The starting design was a 64-residue helical minibinder that had no reliably modelled position on its target, a DUF3990 domain-containing protein from Lentimicrobium. Nothing described here was measured: the structures were computed, and each verdict reflects a prediction about the interface.

The target sequence was: METTGHHTCSKRNGRSYILDHAPFFAGFNEKTHRLQFLGAGYYFWDDNIEMATKWGEDHYNNEYCILECKLNMPGGIFLDLVGNRSHMRYFRNVAVKYAESGYAREKWSLGSFIEHLKMLEKDRPGIFPFKVIRAVDLLPRDEHSKWYFVSGKRNYTLLDPRIVICITEKNALILQSKKIVYESL

The binder began as: MPNTDEMTNEELGRYYLAVQSKPEGESPLSDDERKALYEIYMDRMRRSLARGDDTPDRYHVGEV

Predicted starting complex, target first:
Amino acid sequence: METTGHHTCSKRNGRSYILDHAPFFAGFNEKTHRLQFLGAGYYFWDDNIEMATKWGEDHYNNEYCILECKLNMPGGIFLDLVGNRSHMRYFRNVAVKYAESGYAREKWSLGSFIEHLKMLEKDRPGIFPFKVIRAVDLLPRDEHSKWYFVSGKRNYTLLDPRIVICITEKNALILQSKKIVYESL
Amino acid sequence: MPNTDEMTNEELGRYYLAVQSKPEGESPLSDDERKALYEIYMDRMRRSLARGDDTPDRYHVGEV
């Protein structure tokens, strides 16, 4: 599967530096749950430049660039928690077992769960082989992603969902191209 | 990058947070070195869990 990923980053070091080095690595930190939603890696909005722009305005003091990247997500290394129901069922089943562990009692978050699975993969290859993870970032009050059809009714659909992609490696199999498509004024 | 093999879990946890909290381009480490540091940190986490020791993430200081 292929998609376009949008990566927001600081413009501080200039376009040449950004083209050479971005997307930038986000390390996992239990205390900063907000930036490590899917664990450590390189973060993108799934074909959503509007959300990438809002992110730059909100989190980079309006001093940002947006990278547009072509992402390849091969089925053997792609955990699709958006469109693959088998992956969703697998992930839920494993999450139930994680919830019963001593580790979960101290480290309960989606990011900490994913990081734990990555650790287990090193000991037992094949249980979590994924290098690309895609999930919906749902906020209870995120009205920007909703489209209402009947005034005053709870009758809507998501026409601009906040879909996040995290990749663990910038190799050419996954990250196929990159270009700067926006720089803040 | 300093010799992380000589670091205690406390030292490694503090160093990891300090490096990974910085905006891109402000770190003395390259992006590849930041990824390598993550790999080292996670390996220490894994080994410490297997021994029943305190893990390096217990030494992350403050709130972000």
């Amino acid at each position: 599967m292929e998609t376009t990923g949008h990566h927001t980053c600081s413009k501080r070091n200039g376009r040449s530096y950004i083209l050479d080095h971005a997307p930038f690595f986000a390390g996992f930190n239990e205390k900063t749950h907000r930036l490590q939603f899917l664990g450590a890696g390189y973060y993108f909005w799934d074909d959503n430049i509007e959300m990438a722009t809002k992110w730059g305005e909100d989190h980079y003091n309006n001093e940002y660039c947006i990278l547009e990247c072509k992402l390849n997500m091969p089925g053997g290394i792609f955990l699709d928690l958006v469109g693959n129901r088998s992956h969703m069922r697998y992930f839920r089943n494993v999450a139930v077992k994680y919830a019963e562990s001593g580790y979960a009692r101290e480290k309960w978050s989606l990011g900490s769960f994913i990081e734990h699975l990555k650790m287990l993969e090193k000991d037992r290859p094949g249980i979590f082989p994924f290098k690309v993870i895609r999930a919906v970032d749902l906020l209870p009050r995120d009205e920007h992603s909703k489209w209402y059809f009947v005034s005053g009714k709870r009758n809507y659909t998501l026409l601009d969902p906040r879909i996040v992609i995290c990749i663990t490696e910038k190799n050419a199999l996954i990250l196929q191209s990159k270009k700067i498509v926006y720089e803040s004024l | 990058m300093p010799n992380t093999d000589e670091m205690t879990n406390e030292e490694l946890g503090r160093y990891y947070l300090a490096v990974q909290s910085k905006p891109e381009g402000e770190s003395p480490l390259s992006d590849d070195e930041r990824k390598a540091l993550y790999e080292i940190y996670m390996d220490r986490m894994r080994r410490s869990l297997a021994r029943g020791d305190d893990t390096p993430d217990r030494y992350h200081v403050g709130e972000v």

Each mutant was made from the best design so far, called the template, and compared with it. All mutations were in the binder.

The first mutant combined Tyr16→Thr + Gln20→Val in helix 1 with Tyr38→Leu in helix 2, none of which had dependable contacts to begin with. The combination was predicted to be a setback. Trading aromatic and amide groups for smaller side chains still left the binder without a settled pose, so no particular contact could explain the result.

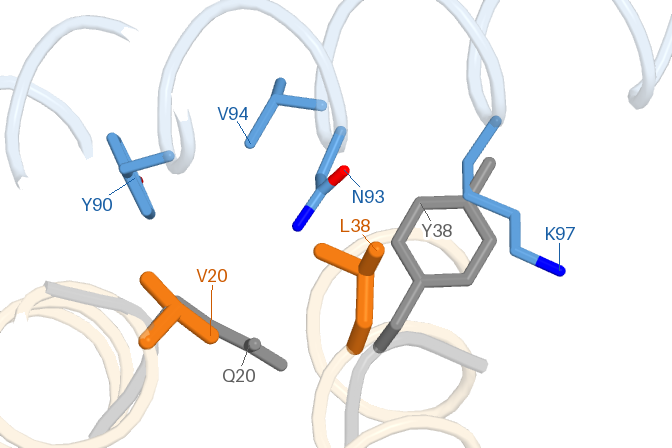
Tyr38→Leu and Gln20→Val near target Tyr90, Asn93, Val94 and Lys97, with the old binder laid onto the new pose (old side chains gray, new ones orange, target residues blue). These views use one predicted model apiece and draw its polar contacts as dashes; the text goes by what most predictions agree on, which may be fewer bonds.

His60→Leu replaced a polar ring in helix 3, likewise without a known partner. The computed result read as a large gain in affinity. The binder now took up a defined position, with Leu60 against target Phe28 and its backbone hydrogen-bonded to that of target Glu30. Leucine is easier to bury than histidine, which probably suited it to the aromatic neighbor. This mutant became the template.

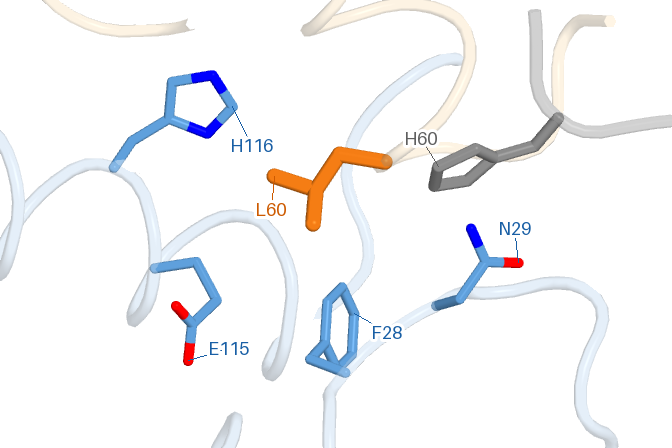
His60→Leu near target Phe28, Asn29, Glu115 and His116, with the old binder laid onto the new pose.

Asp54→Gln removed a negative charge from a helix 3 position that had no steady contact with the target. In a word, the prediction was worse, and by a wide margin. The pose became uncertain, a change the contacts did not account for.

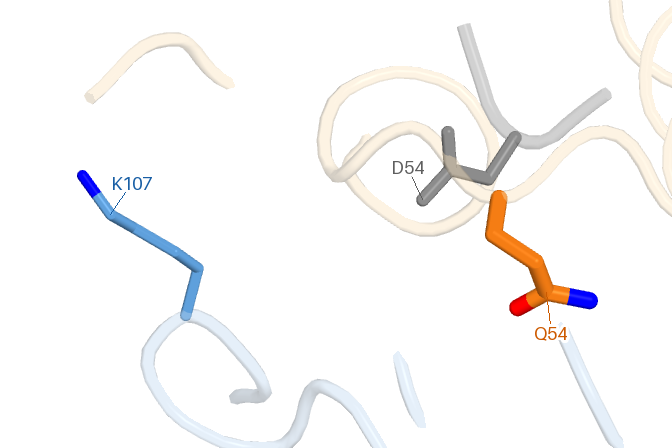
Asp54→Gln with target Lys107.

Gly25→Ser + Glu26→Lys + Glu63→Lys altered the binder's loops. Gly25 had grazed target Arg12 and Asn13, Glu26 had formed a salt bridge with that arginine, and Glu63 had brushed target Lys107. Placed in the template, the set shifted predicted binding sharply for the worse, and no clear pose remained. Putting lysines near positively charged target residues may have caused repulsion, although no mutation was tested alone.

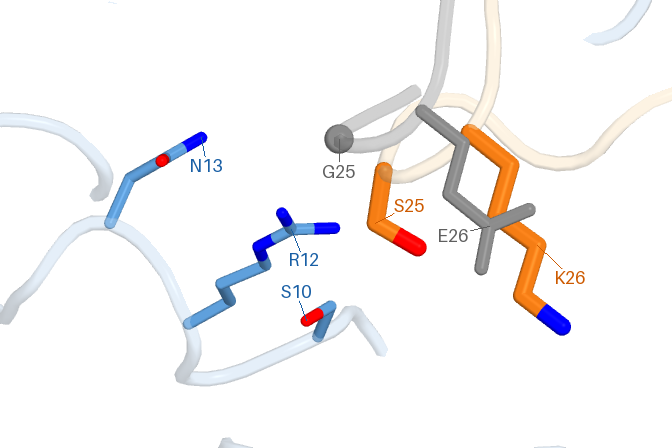
Gly25→Ser and Glu26→Lys with target Ser10, Arg12 and Asn13.

Leu49→Gln changed a helix 2 residue that rested on target Met119. The glutamine form was expected to grip the target far less tightly, and it could not be placed with confidence. A polar amide was presumably a poor substitute for leucine against the greasy methionine side chain.

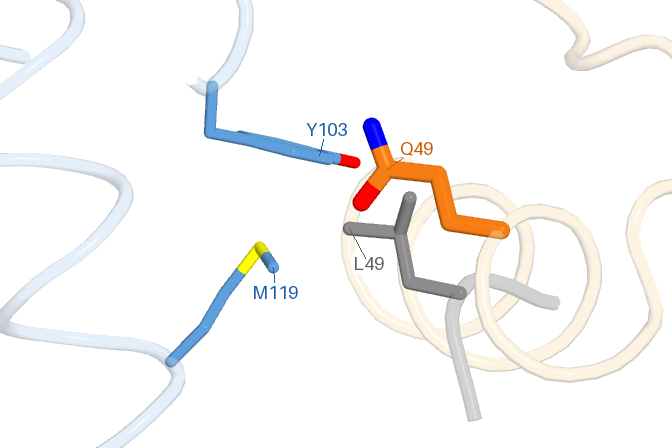
Leu49→Gln with target Tyr103 and Met119.

Pro23→Glu replaced a loop proline that only skimmed target Arg34. It was predicted to be a major setback. Glu23 did form a salt bridge with target Arg12, but binder Leu17 lost contact with target Asn29, and binder Met42 with target Glu115. Proline restricts the backbone, and an exposed ion pair may have been poor compensation for a looser loop.

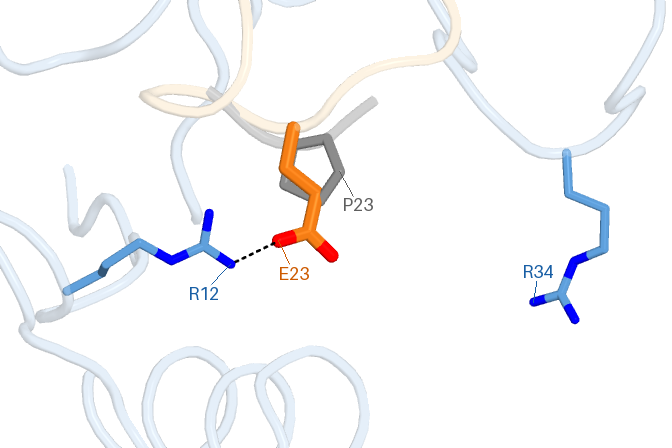
Pro23→Glu with target Arg12 and Arg34.

Arg46→Lys kept the charge of a helix 2 residue that lay against target Met119 and Asp123 and formed a salt bridge with the latter. The model pointed to a large loss in affinity, with no dependable pose. Charge alone was apparently insufficient: arginine reaches farther, and its flat guanidinium group can pair with a carboxylate while covering neighboring surface.

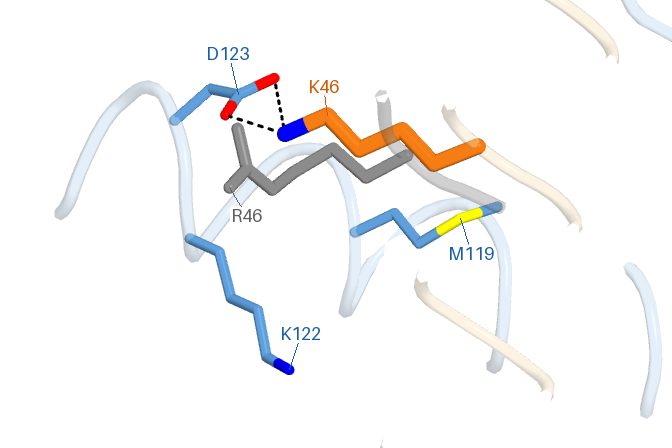
Arg46→Lys with target Met119, Lys122 and Asp123.

Glu24→Gln + Arg46→Lys + Gly62→Ala joined that mutation to two in the loops. Glu24 had hydrogen-bonded to the backbone of target Ser10 and leaned on target Phe24, while Gly62 had passed lightly by target Glu30 and Lys31. The computed verdict was much worse, again without a settled pose. Since Arg46→Lys had done as much by itself, little could be concluded about its companions.

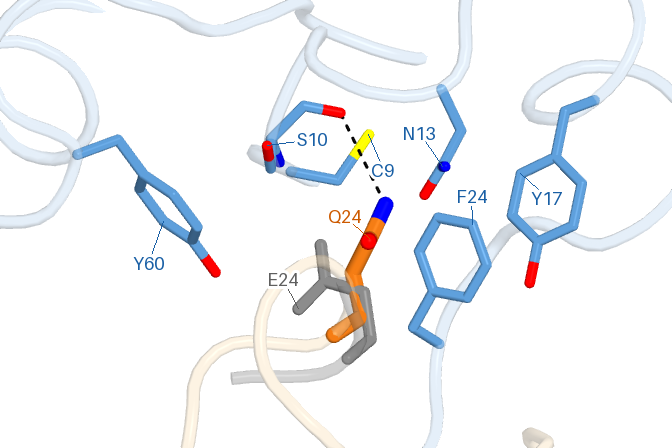
Glu24→Gln with target residues including Ser10, Phe24 and Tyr60.

Glu24→Tyr + Met42→Tyr + Arg46→Trp put aromatic rings at the same positions 24 and 46 and at Met42, which had touched target Glu115 from helix 2. Together they moved predicted binding strongly in the unfavorable direction, leaving the pose undefined. Tryptophan could not preserve the salt bridge to target Asp123, and the rings may have crowded the interface, but these effects were inseparable.

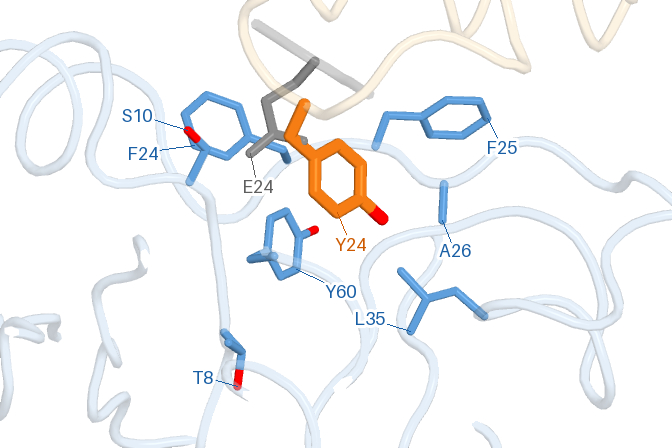
Glu24→Tyr with target residues including Ser10, Phe24, Phe25 and Tyr60.

Gly25→Ala + Lys35→Arg + Pro56→Leu touched three regions. Gly25 lay in the loop near target Arg12, Lys35 of helix 2 rested on target Phe25 and Tyr42, and Pro56 of helix 3 had no steady partner. This form was predicted to grip more tightly and became the template.

Ala25 now packed against target Arg12, and Arg35 stayed on target Phe25 while hydrogen-bonding to the backbone of target Thr168. Leu56 found no lasting partner. Elsewhere, binder Leu17 moved from target Asn29 to Phe28, which binder Tyr16 released; binder Ser21 met target Glu30, and binder Leu60 met target Leu35. The added methyl group and arginine's reach were both plausible contributors, though neither was isolated.

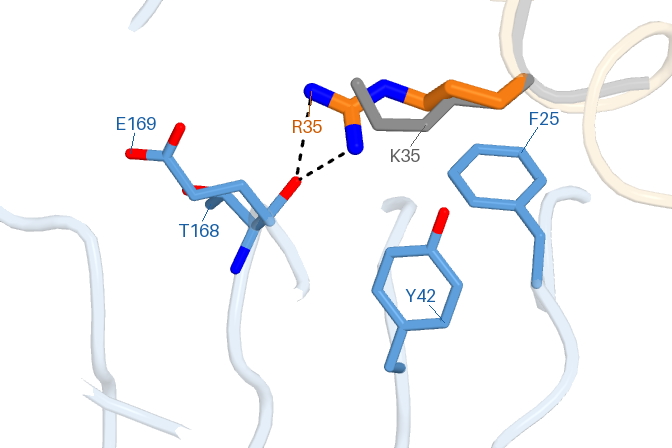
Lys35→Arg with target Phe25, Tyr42, Thr168 and Glu169.

Leu60→Trp enlarged the helix 3 residue now lying on target Leu35. The model suggested a setback. Trp60 packed on target Glu115 instead, while binder Ser21, Met42 and Val61 lost their respective contacts with target Glu30, Glu115 and Arg105. Taken with the original histidine, this suggested a site better suited to a moderate aliphatic side chain than to a ring.

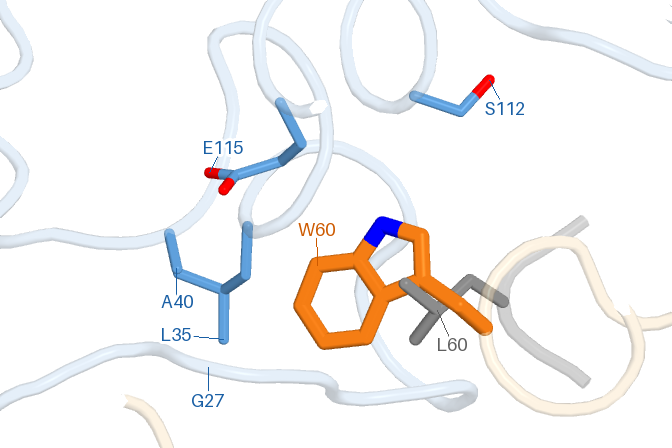
Leu60→Trp with target residues including Leu35, Ser112 and Glu115.

Asp5→Ala + Leu17→Gln + Tyr38→Leu came next. Asp5, in a loop, had no steady partner, and Leu17 in helix 1 lay on target Phe28. Tyr38 packed against target Phe25, Ala40 and Glu115 and hydrogen-bonded to target Glu115 and Lys118. The prediction read as a steep loss in affinity, and the pose was no longer reliable. Removing the tyrosine's ring and hydroxyl was a likely cause, but so was making position 17 polar.

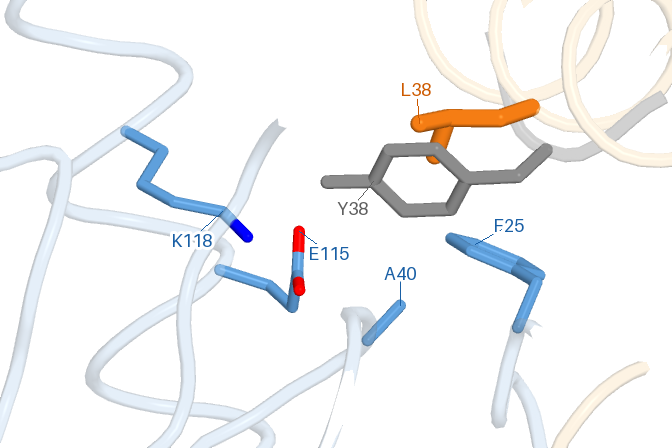
Tyr38→Leu with target Phe25, Ala40, Glu115 and Lys118, the mutant laid onto the template's pose.

Asp54→Gln was then tried in the newer template, where Asp54 lay against target Arg105 and formed a salt bridge with it. In a word, the prediction was better, and the mutation was carried forward. Gln54 made only glancing contact with the arginine. Binder Tyr16 regained its packing and backbone hydrogen bond with target Phe28, and binder Arg35 added a hydrogen bond to target Tyr42, while the contacts that Leu17, Ser21 and Leu60 had picked up with the previous template were lost. Because the same mutation had fared so badly before, its effect probably depended on how the rest of the binder sat.

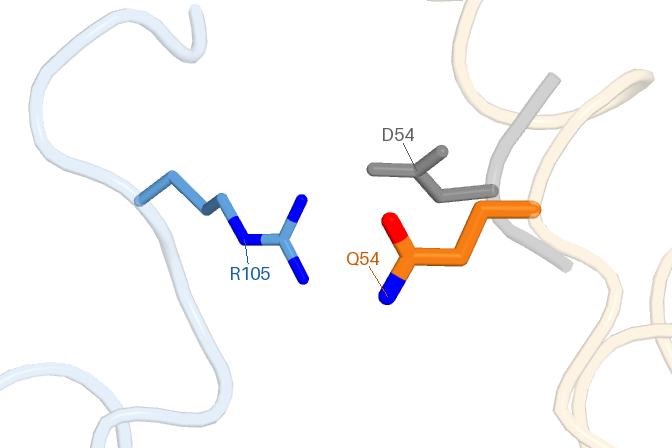
Asp54→Gln with target Arg105.

Ser21→Asn + Asp31→Tyr + Val61→Thr changed a residue in each helix. Ser21 had grazed target Thr32, Asp31 had lain on target Phe24 and Phe25 while hydrogen-bonding to the latter's backbone, and Val61 had rested on target Trp108. In the template, the set shifted computed binding unfavorably. Asn21 packed on target Thr32 and Thr61 stayed on target Trp108, but Tyr31 retained only target Phe24. The lost backbone bond was one possible cause, and the more polar residue beside the tryptophan was another.

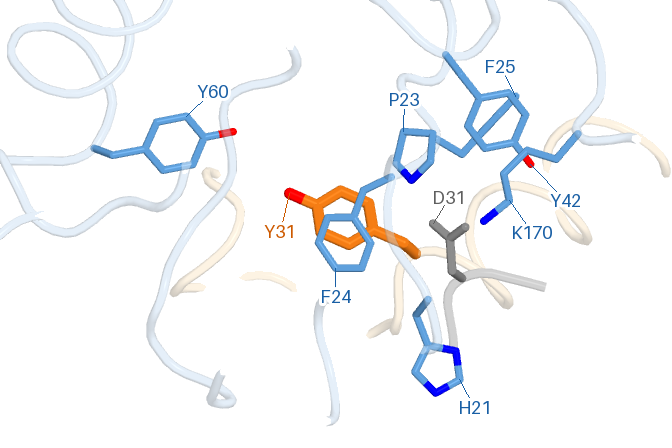
Asp31→Tyr with target residues including Pro23, Phe24, Phe25 and Tyr42.

Arg35→Gln shortened and neutralized the residue that lay on target Phe25 and hydrogen-bonded to target Tyr42 and the Thr168 backbone. This form was expected to grip far less tightly. Gln35 still engaged target Phe25 and Tyr42 but no longer bonded to Thr168. Binder Leu60 lost target Phe28 and Glu30, binder Tyr16 lost its backbone bond, and binder Glu26 came close to the like-charged target Glu30. New packing by binder Leu17 and Asp57 did not compensate. Arginine's reach may have helped hold the whole interface in register.

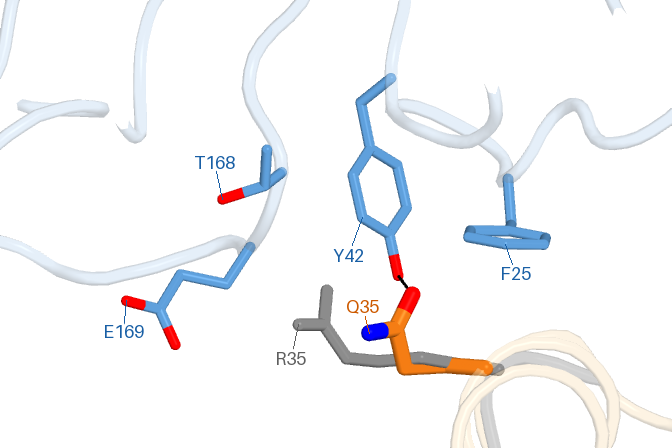
Arg35→Gln with target Phe25, Tyr42, Thr168 and Glu169.

Tyr38→Glu replaced the ring that bridged target Phe25, Ala40, Glu115 and Lys118. It was predicted to be a severe setback, with no trustworthy pose. Although glutamate might have paired with the target's lysine, it gave up the aromatic surface and probably brought a negative charge too near the target's glutamate.

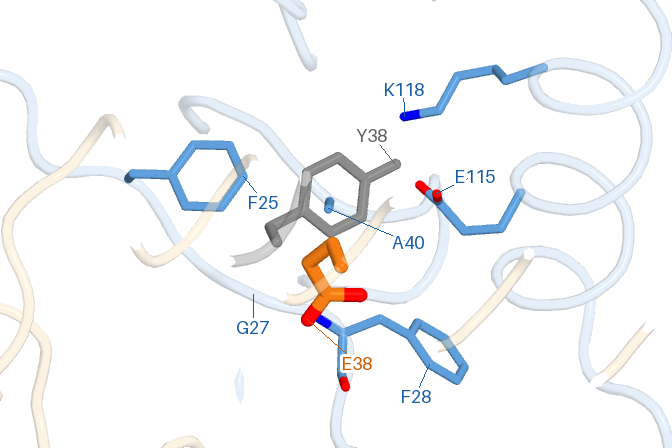
Tyr38→Glu with target residues including Phe25, Ala40, Glu115 and Lys118.

Arg35→Asp reversed the charge of the side chain spanning target Phe25, Tyr42 and Thr168. The computed result read as a large loss in affinity, and the binder had no settled position. Like glutamine, aspartate was probably too short to reach the target backbone, and nearby target Glu169 may also have repelled it.

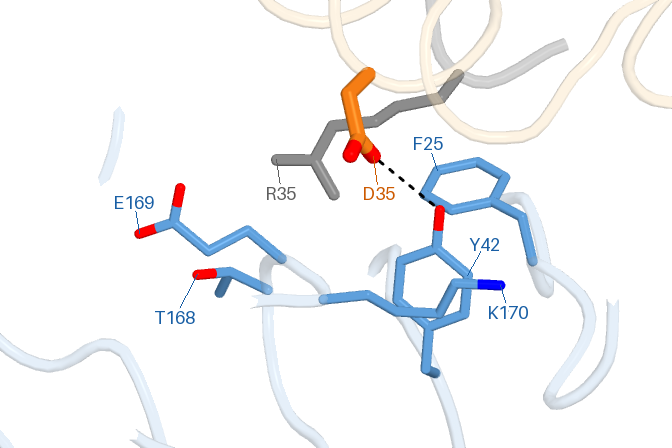
Arg35→Asp with target Phe25, Tyr42, Thr168, Glu169 and Lys170.

The best design therefore carried Gly25→Ala + Lys35→Arg + Asp54→Gln + Pro56→Leu + His60→Leu. It had a confidently modelled interface and was predicted to bind far better than the starting design.

Its sequence was: MPNTDEMTNEELGRYYLAVQSKPEAESPLSDDERRALYEIYMDRMRRSLARGDQTLDRYLVGEV

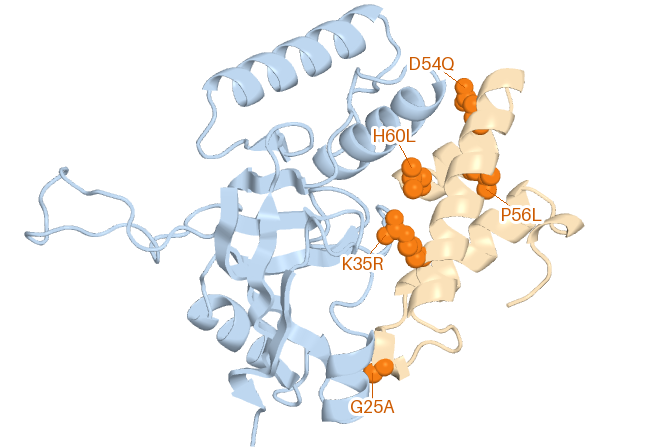
The whole final complex, with the target pale blue, the binder pale orange and the side chains that differ from the start as orange spheres.

The predictions favored a binder that covered the target's exposed loop from Phe24 to Phe28 together with the helix bearing Glu115, Met119 and Asp123. Binder helix 2 carried much of this interface. It called for a long, basic arginine at 35 to reach past target Phe25 to the Thr168 backbone, a tyrosine at 38 to both pack and hydrogen-bond, an arginine at 46 for target Asp123, and a nonpolar leucine at 49 for target Met119. In helix 3, position 60 did best with leucine, beside target Phe28. Binder Tyr16, Gln20, Glu24, Asp31 and Arg34 added hydrogen bonds to the target backbone, and Val61 lay on target Trp108, although none of these was tested alone.

The predictions disfavored shorter replacements for the arginines at 35 and 46, acids at 35 or 38, a polar residue at 49, a ring at 60 and glutamate in place of Pro23. Salt bridges were an unreliable guide on their own, since one mutant gained a bridge and fell back while another gave one up and advanced.